A helical minibinder against Metastasis suppressor protein 1-like

A phenylalanine stood out on one helix of Metastasis suppressor protein 1-like, in a strip of hydrophobic side chains that led toward a pair of glutamates and a methionine. The starting binder, a three-helix protein of 88 residues, lay along this strip. All structures and binding effects described here were inferred by computation, and none was observed experimentally.

Target sequence: MIRLCRGDIQPQLDSAMQDVSDKYILLEETEKQALRRALIEDRQRFCWFVGLLRPVVDEEISMLGEVTHLQAISDDLKALTSDPHKLPPASEQVIMDLKGSDYGWSYQTPPSSPSTTMSRKSSMCRYVPSANHNTHSSK

Starting binder sequence: GAAEREARRFKRHQQIIARRVARVIRYLAQFGSRDARRLKSALENLYASVMRAIRRIDAGDPPYEAVGEGHRNLIAVAELSLEVARAQ

Predicted complex (target, then binder):
Amino acid sequence: MIRLCRGDIQPQLDSAMQDVSDKYILLEETEKQALRRALIEDRQRFCWFVGLLRPVVDEEISMLGEVTHLQAISDDLKALTSDPHKLPPASEQVIMDLKGSDYGWSYQTPPSSPSTTMSRKSSMCRYVPSANHNTHSSK
Amino acid sequence: GAAEREARRFKRHQQIIARRVARVIRYLAQFGSRDARRLKSALENLYASVMRAIRRIDAGDPPYEAVGEGHRNLIAVAELSLEVARAQ
């Protein structure tokens, strides 16, 4: 009869301890996956809420679109007037038309500006009339 | 003329916003978390301010003034939503 010595049972004990350790690792991973699933569910609920909220925000932005249009006009005017020393093409043509002519020294009274062609758009384009300052020369 | 058209336009947008906000409130009502309750309360404040804006527009108030309270409350909802998103 072979008796198990302390050294003979040590490999069995080491194997049993490894089995317990492996089970703890698996349990920990199972708990982490369960937590991950719960967090994903919470994330999905929040993402769905944002999907319902964004149309509210978009509608507010659409309602304010007339202000956005005015901002776009302001930006366009800024770009068109960024260099006050660069003449627009029509002004360059006036200079070209002076070449070889006695054009330049007469100063002319500007035409009356407020009575010209008040168009059928004045009451329908409530933001356009704000650009009709007398600073627009009627040359 | 143009003032009445602008008032009708603002009112139409407010009515759409009210319907959409009510949908969000109904969705949030099924959850009991602290964040869901905070968001729902802010949206209820928004809904009330949108309904007040509609009544003010119907009463002849300038539409751009009438919608101011609702606009501020929508910003508050959006900022709270960002706070919740960043805490995740």
């Amino acid at each position: 009869m072979i008796r198990l010595c302390r050294g003979d049972i040590q490999p069995q004990l080491d194997s049993a301890m490894q089995d317990v350790s492996d089970k703890y690792i698996l349990l920990e991973e199972t708990e982490k996956q369960a937590l991950r699933r719960a967090l994903i569910e919470d994330r999905q609920r929040f993402c769905w809420f944002v999907g319902l909220l964004r149309p509210v925000v978009d509608e507010e932005i659409s309602m304010l679109g007339e202000v956005t249009h005015l901002q776009a006009i302001s930006d366009d005017l800024k770009a068109l007037t960024s260099d006050p020393h660069k003449l627009p093409p029509a002004s360059e043509q006036v200079i070209m038309d002076l070449k070889g002519s006695d054009y330049g020294w007469s100063y002319q009274t500007p035409p009356s500006s407020p009575s010209t062609t008040m168009s059928r758009k004045s009451s329908m384009c409530r933001y356009v009339p704000s650009a009709n300052h007398n600073t627009h020369s009627s040359k | 003329g143009a003032a009445e058209r602008e008032a009708r336009r603002f009112k139409r947008h407010q009515q759409i916003i009210a319907r959409r906000v009510a949908r969000v409130i109904r969705y949030l009502a099924q959850f009991g978390s602290r964040d869901a309750r905070r968001l729902k309360s802010a949206l209820e404040n928004l809904y009330a301010s949108v309904m007040r804006a509609i009544r003010r527009i119907d009463a002849g108030d300038p539409p751009y003034e009438a919608v101011g309270e609702g606009h501020r409350n929508l910003i508050a909802v959006a900022e709270l939503s960002l706070e919740v998103a960043r805490a995740q």

The phenylalanine, target F49, was surrounded by binder V24, Y27, L28, L39 and S81. Farther along, the binder's first helix met target E59 and M63, while its third met target V56, V57 and E60. Each round made substitutions in the reference, meaning the best binder so far.

In round 1, H13→N, R20→N and F31→Y were predicted to destabilize the complex severely. Binder N13 kept the hydrogen bond to target E59, and Y31, in a loop, still lay against target R45. The short N20, however, lost arginine's salt bridge to target E59 and its hydrogen bond to the P55 backbone. Contacts with target M63 also thinned, so the damage may have had several sources.

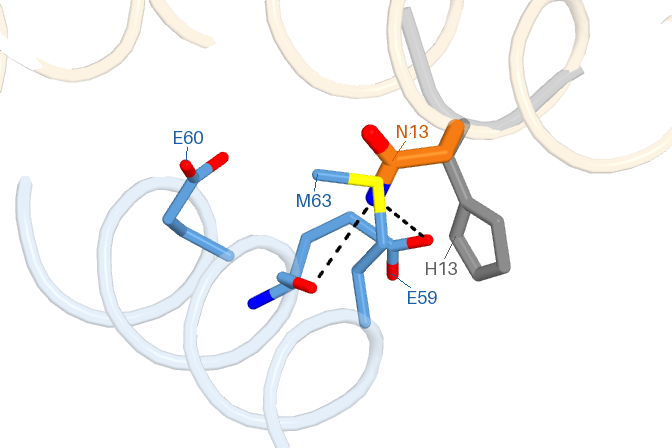
H13→N beside target E59, E60 and M63, with the old side chain gray, the new one orange and target residues blue. Each close-up shows one of several predicted models, with close polar atoms joined by dashes; the text goes by what most predictions agree on, which may be fewer bonds.

Round 2 combined E6→D and A85→Y, leaving predicted binding about the same. Binder position 6 made no lasting contact in either form, and tyrosine at 85 met target F46 as alanine had. The pose shifted, adding a salt bridge from binder R9 to target E66 but losing the hydrogen bond from binder Q88 to target R43. The reference stood.

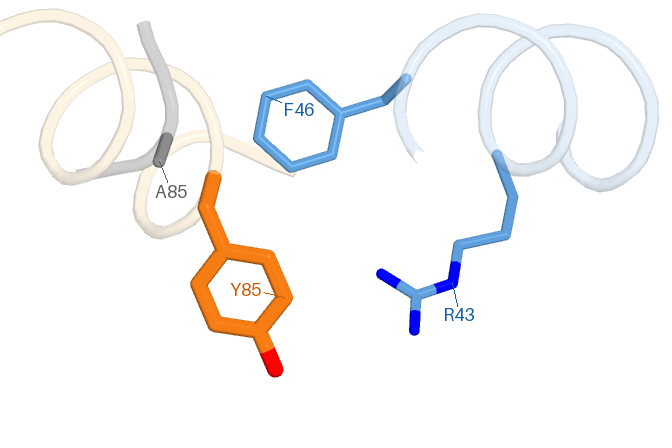
A85→Y with target R43 and F46.

With R9→G, F10→L and L43→A, the round 3 design underperformed in silico. Glycine removed the hydrogen bond from binder R9 to the backbone of target M63, and may also have loosened the first helix. Binder L10 still touched that methionine, while A43 gave up only glancing contacts with target F49 and L53.

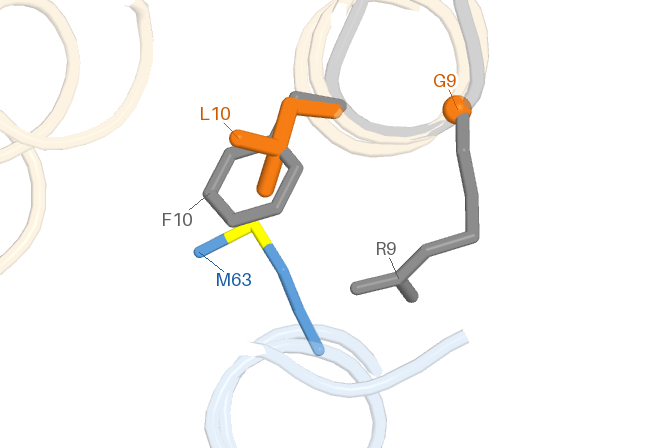
F10→L and R9→G near target M63.

Round 4 tried H13→S, V24→I and L46→Y, which performed on a par with the reference in silico. Binder S13 preserved the hydrogen bond to target E59, I24 stayed against target F49 and L52, and Y46 reached from the second helix to hydrogen-bond with target E60. In the shifted pose, binder R20 lost its polar contacts, perhaps offsetting the gain. Nothing was carried forward.

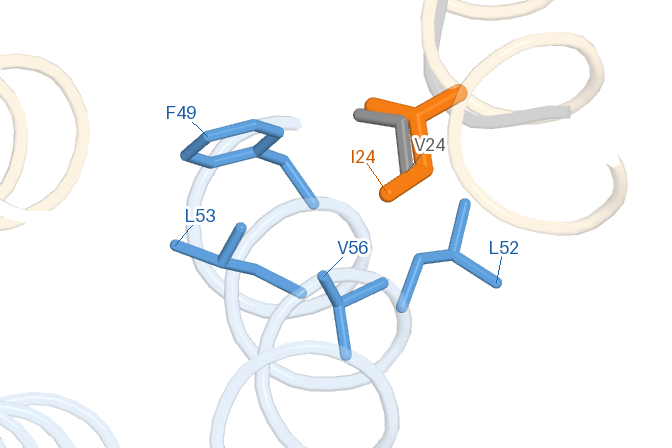
V24→I among target F49, L52, L53 and V56.

In round 5, V24→I with I75→T was predicted to bind better, and this design became the reference. Isoleucine, one carbon larger than valine, retained target F49 and L52 and also reached L53, plausibly filling the hydrophobic patch more completely. Binder T75 only grazed target H69 and L70, though its share of the gain could not be separated. Binder R20 again lost its salt bridge, which suggested that this pairing was dispensable.

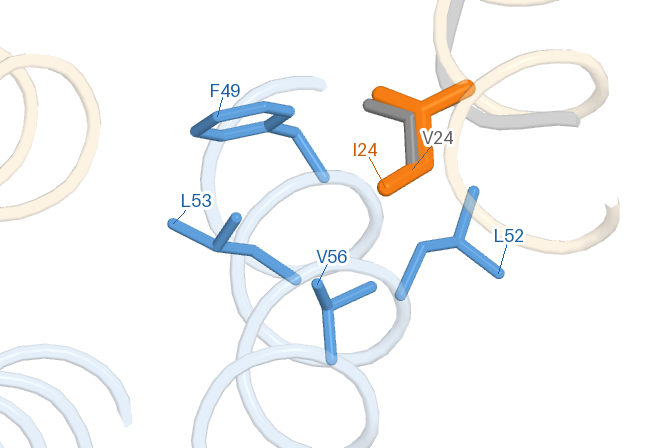
V24→I facing target F49, L52, L53 and V56.

Round 6 introduced F10→Y and L74→E, and the result was expected to be a far weaker binder. No reliable bound arrangement emerged, so only the old contacts offered clues. Binder F10 had rested on target M63 and L64, and binder L74 on target V56, V57 and E60. Glutamate at 74 would bury a charge against two valines and beside another acid, a likely source of trouble.

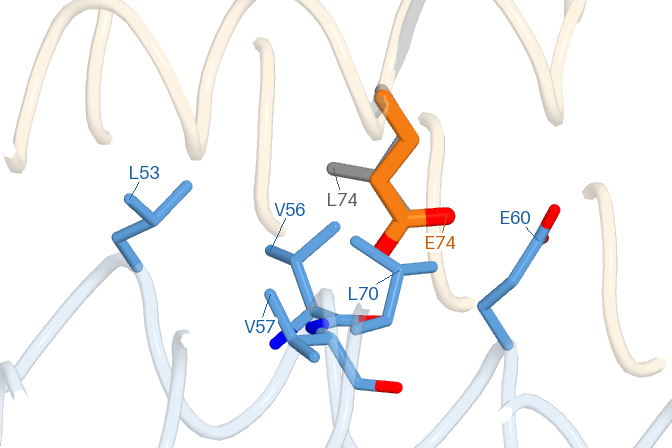
L74→E laid onto the earlier pose, with target L53, V56, V57, E60 and L70.

The substitutions of round 7, H13→S and H71→E, were predicted to stabilize the complex, and both were kept. Serine maintained the hydrogen bond to target E59 with less bulk. Binder E71 lay against target E60 and L64 but lacked histidine's hydrogen bond to the former. Placing one acid near another is usually unfavorable, and the contacts did not explain the gain.

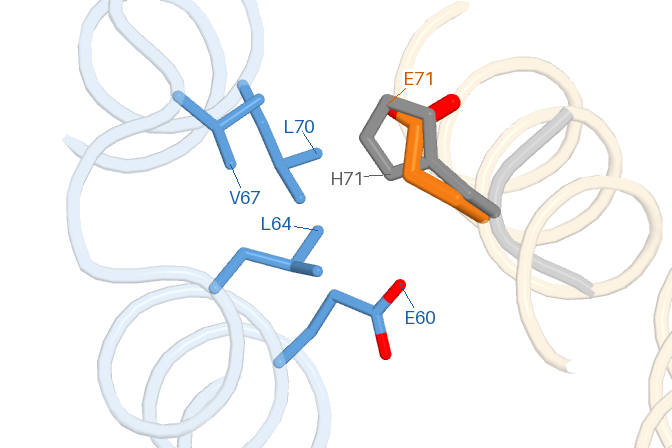
H71→E with target E60, L64, V67 and L70.

Round 8, with E71→Y, T75→S and Q88→M, underperformed badly in silico. Binder Y71 added contact with target L70, which S75 merely brushed, and the terminal M88 spread over target R43, F46 and P88. Yet the pose moved, and binder R9, I16 and V67 lost interactions with target M63 or E59. The new contacts may have come at the expense of more valuable ones.

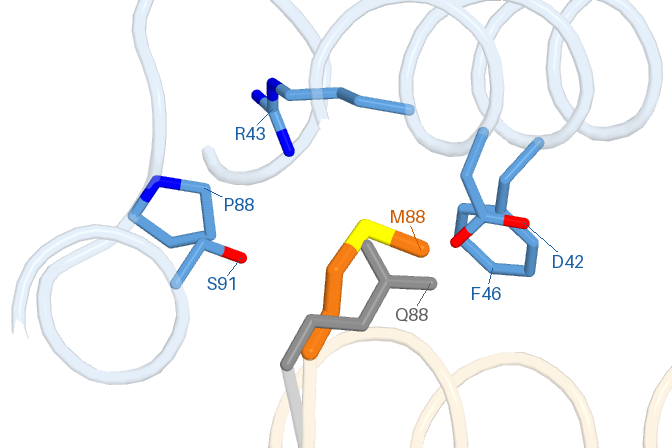
Q88→M near target D42, R43, F46, P88 and S91.

In round 9, F10→I and E71→H made no appreciable difference to predicted binding and were not retained. Binder I10 held target M63 but lost L64, while the restored histidine regained its hydrogen bond to target E60. Either the effects cancelled or both were small.

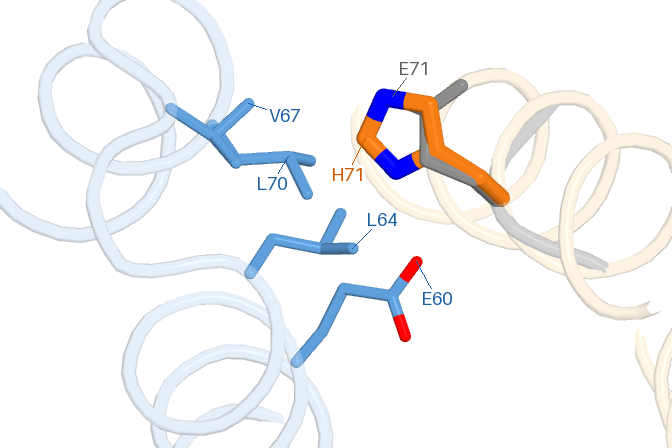
E71→H beside target E60, L64, V67 and L70.

Round 10 paired R9→F with S13→H and was predicted to bind much worse. Phenylalanine could lean on target M63 but could not donate arginine's hydrogen bond to its backbone. Binder H13 made the same contacts as serine. The lost bond offered one explanation, consistent with round 3, although reversing a substitution from round 7 may also have mattered.

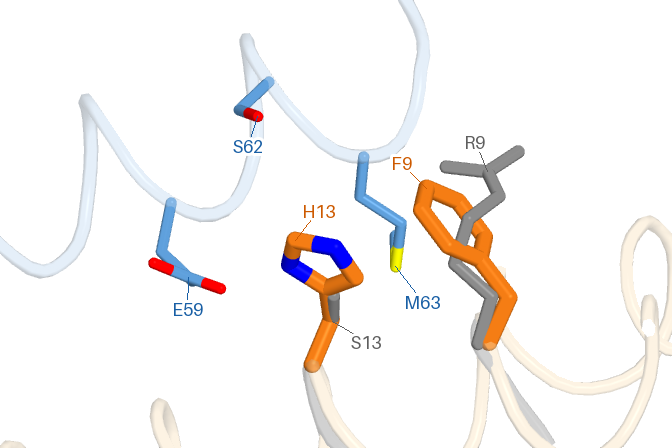
S13→H and R9→F with target E59, S62 and M63.

E71→V and E83→D, in round 11, were predicted to destabilize the complex substantially. Binder V71 touched target E60 and L64 as glutamate had, and position 83 remained out of contact. Binder I16 slipped off target E59, but hydrogen bonds appeared elsewhere, so the contacts explained little. Valine and aspartate both favor helices less than glutamate does, and may have weakened the third helix.

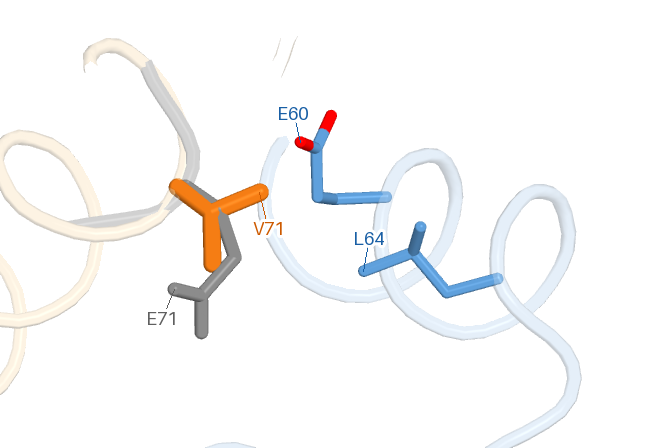
E71→V against target E60 and L64.

Round 12 brought in two tryptophans, Y27→W and L43→W, giving what was expected to be a much weaker binder. Binder Y27 had hydrogen-bonded to the backbone of target R45 while contacting W48, F49 and L52. Of those partners its replacement kept only W48, and touched target M124 instead. Binder W43 reached target F49, L53 and V56, but binder V77 lost its contact there, suggesting that added bulk disturbed an existing fit.

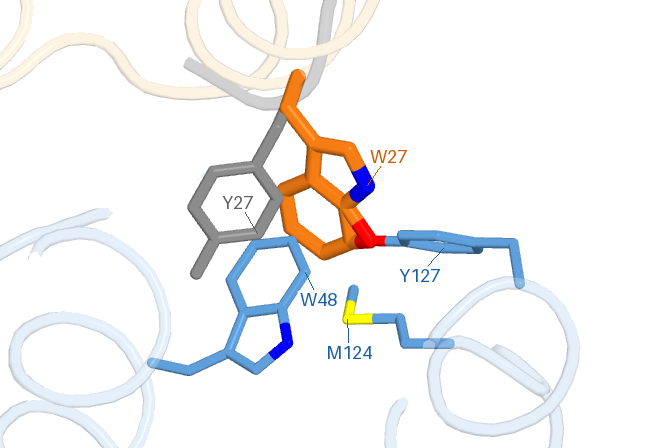
Y27→W with target W48, M124 and Y127.

Carrying S41→A, E79→R and V84→I, the round 13 design outperformed the reference in silico and replaced it. Binder E79 had hydrogen-bonded to target H69. Arginine lay on target I73 instead, and binder E71 and T75 now formed hydrogen bonds to the histidine. Binder I84 stayed on target F46, and A41 was outside the interface. The rearrangement around target H69 was a plausible source of the gain, though no substitution was tested alone.

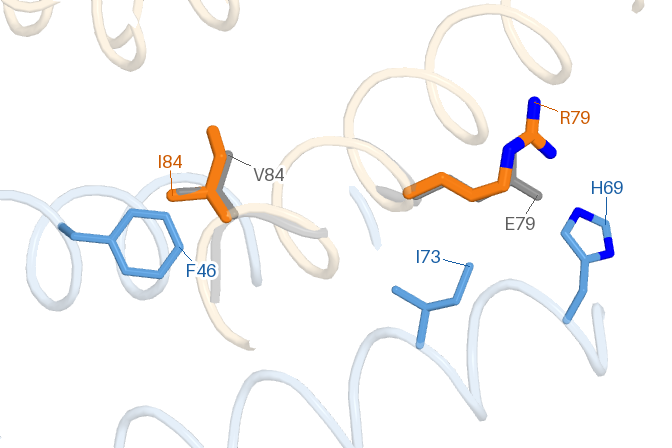
E79→R and V84→I with target F46, H69 and I73.

In round 14, R20→I, I24→H and R86→K were predicted to make binding far worse. Each surrendered something: binder position 20 its contact with target P55, position 24 its contact with target L53, and position 86 its salt bridge to target D76. Polar histidine probably suited the hydrophobic patch poorly. Binder T75 also parted from target H69.

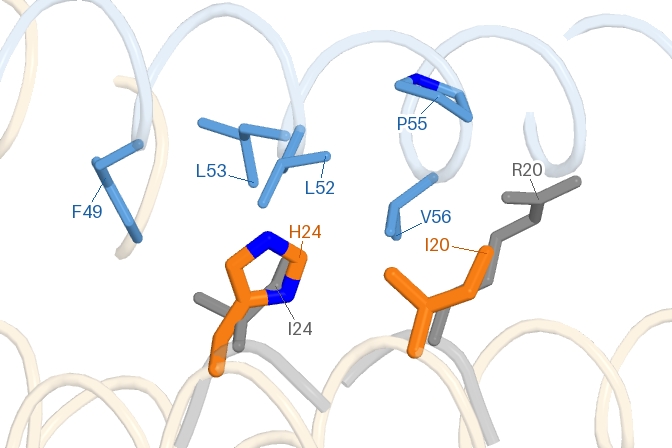
I24→H and R20→I along target F49, L52, L53, P55 and V56.

Round 15 tested E71→H with A78→L, and the design was expected to be a weaker binder. Leucine extended alanine's contact with target I73 to L53, V57 and L70, and binder H71 hydrogen-bonded to target E60. However, neither binder 71 nor 75 now bonded to target H69. The extra hydrophobic contact apparently failed to compensate.

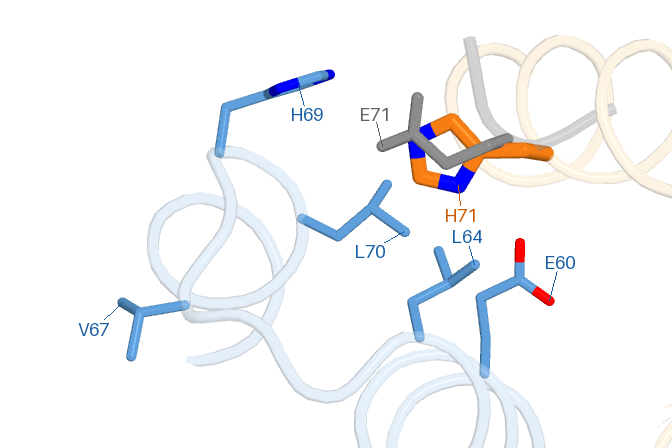
E71→H among target E60, L64, V67, H69 and L70.

After R23→G and F31→M in round 16, the predicted stability of the complex was essentially unchanged, and the reference was retained. Binder R23 had only skimmed target L52, so glycine had little contact to lose. Methionine took over the ring's place against target R45, suggesting that this loop position did not require an aromatic residue.

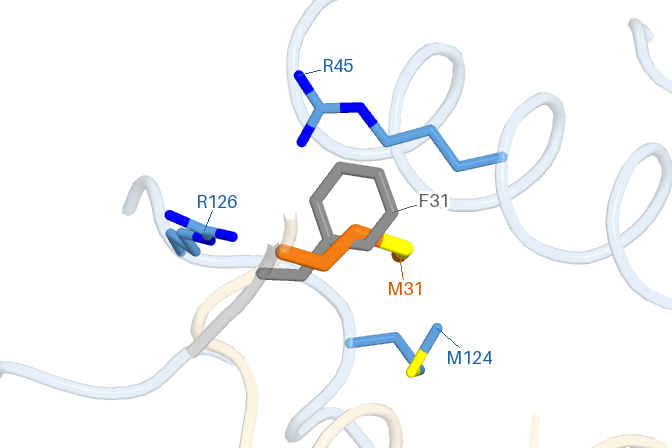
F31→M near target R45, M124 and R126.

Round 17 combined F10→I, T75→I and A78→L and underperformed by a wide margin in silico. Lacking threonine's hydroxyl, binder I75 made no lasting contact, and binder E71 lost its bond to target H69 as well. Binder L78 met target V57 in place of I73, and binder I10 lost target L64. As in round 15, leucine at 78 accompanied the loss of the bonds to the histidine, though it was never isolated as the cause.

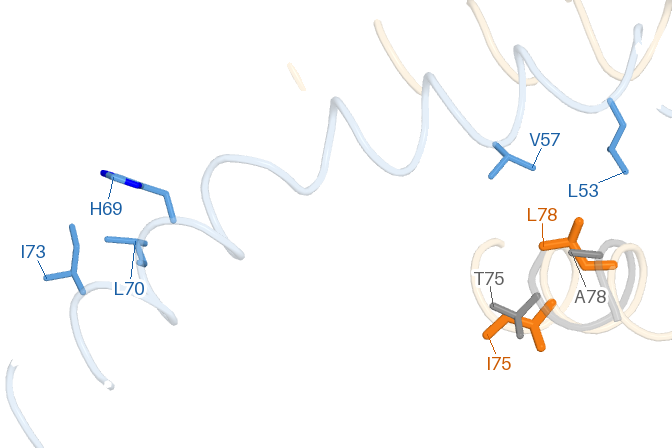
A78→L and T75→I with target L53, V57, H69, L70 and I73.

In round 18, S13→E and E71→R were predicted to destabilize the complex greatly. Binder E13 replaced a hydrogen bond to target E59 with a close approach of like charges. Binder R71 formed a salt bridge to target E60 but gave up the bond to H69, and the first helix lost contacts with target M63 and L64. Repulsion and these losses probably outweighed the new ion pair.

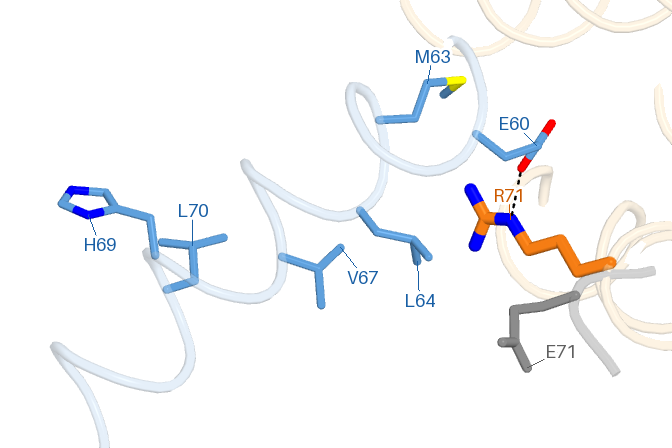
E71→R beside target E60, M63, L64, V67, H69 and L70.

The best design was that of round 13, which was predicted to bind far better than the start and had a confidently modelled interface. It carried V24→I and I75→T from round 5, H13→S and H71→E from round 7, and S41→A, E79→R and V84→I.

Final binder sequence: GAAEREARRFKRSQQIIARRVARIIRYLAQFGSRDARRLKAALENLYASVMRAIRRIDAGDPPYEAVGEGERNLTAVARLSLEIARAQ

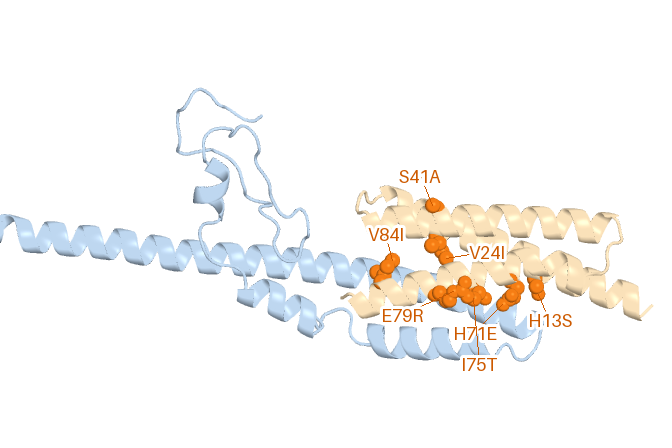
The final complex, with the target pale blue, the binder pale orange and side chains that differ from the start as orange spheres.

The predictions favored a hydrophobic center bordered by well-placed hydrogen bonds, although substitutions always came in groups and individual preferences remained inferences. At the center, they favored isoleucine at binder 24 against target F49, L52 and L53, tyrosine at 27 to cover the aromatic patch and bond to the target R45 backbone, and leucine at 74 over target V56 and V57. At the border, they favored arginine at binder 9 for the target M63 backbone, a small neutral hydrogen-bond donor at 13 for target E59, and glutamate at 71 with threonine at 75 for target H69. Alanine at binder 78 and arginine at 79 covered target I73, while arginine at 86 paired with target D76.

The predictions disfavored polar or charged residues in the hydrophobic center, an acid facing target E59, and added bulk at binder 27, 43 and 78. Designs that gained new contacts while losing the hydrogen bonds to target M63 or H69 were consistently predicted to bind worse.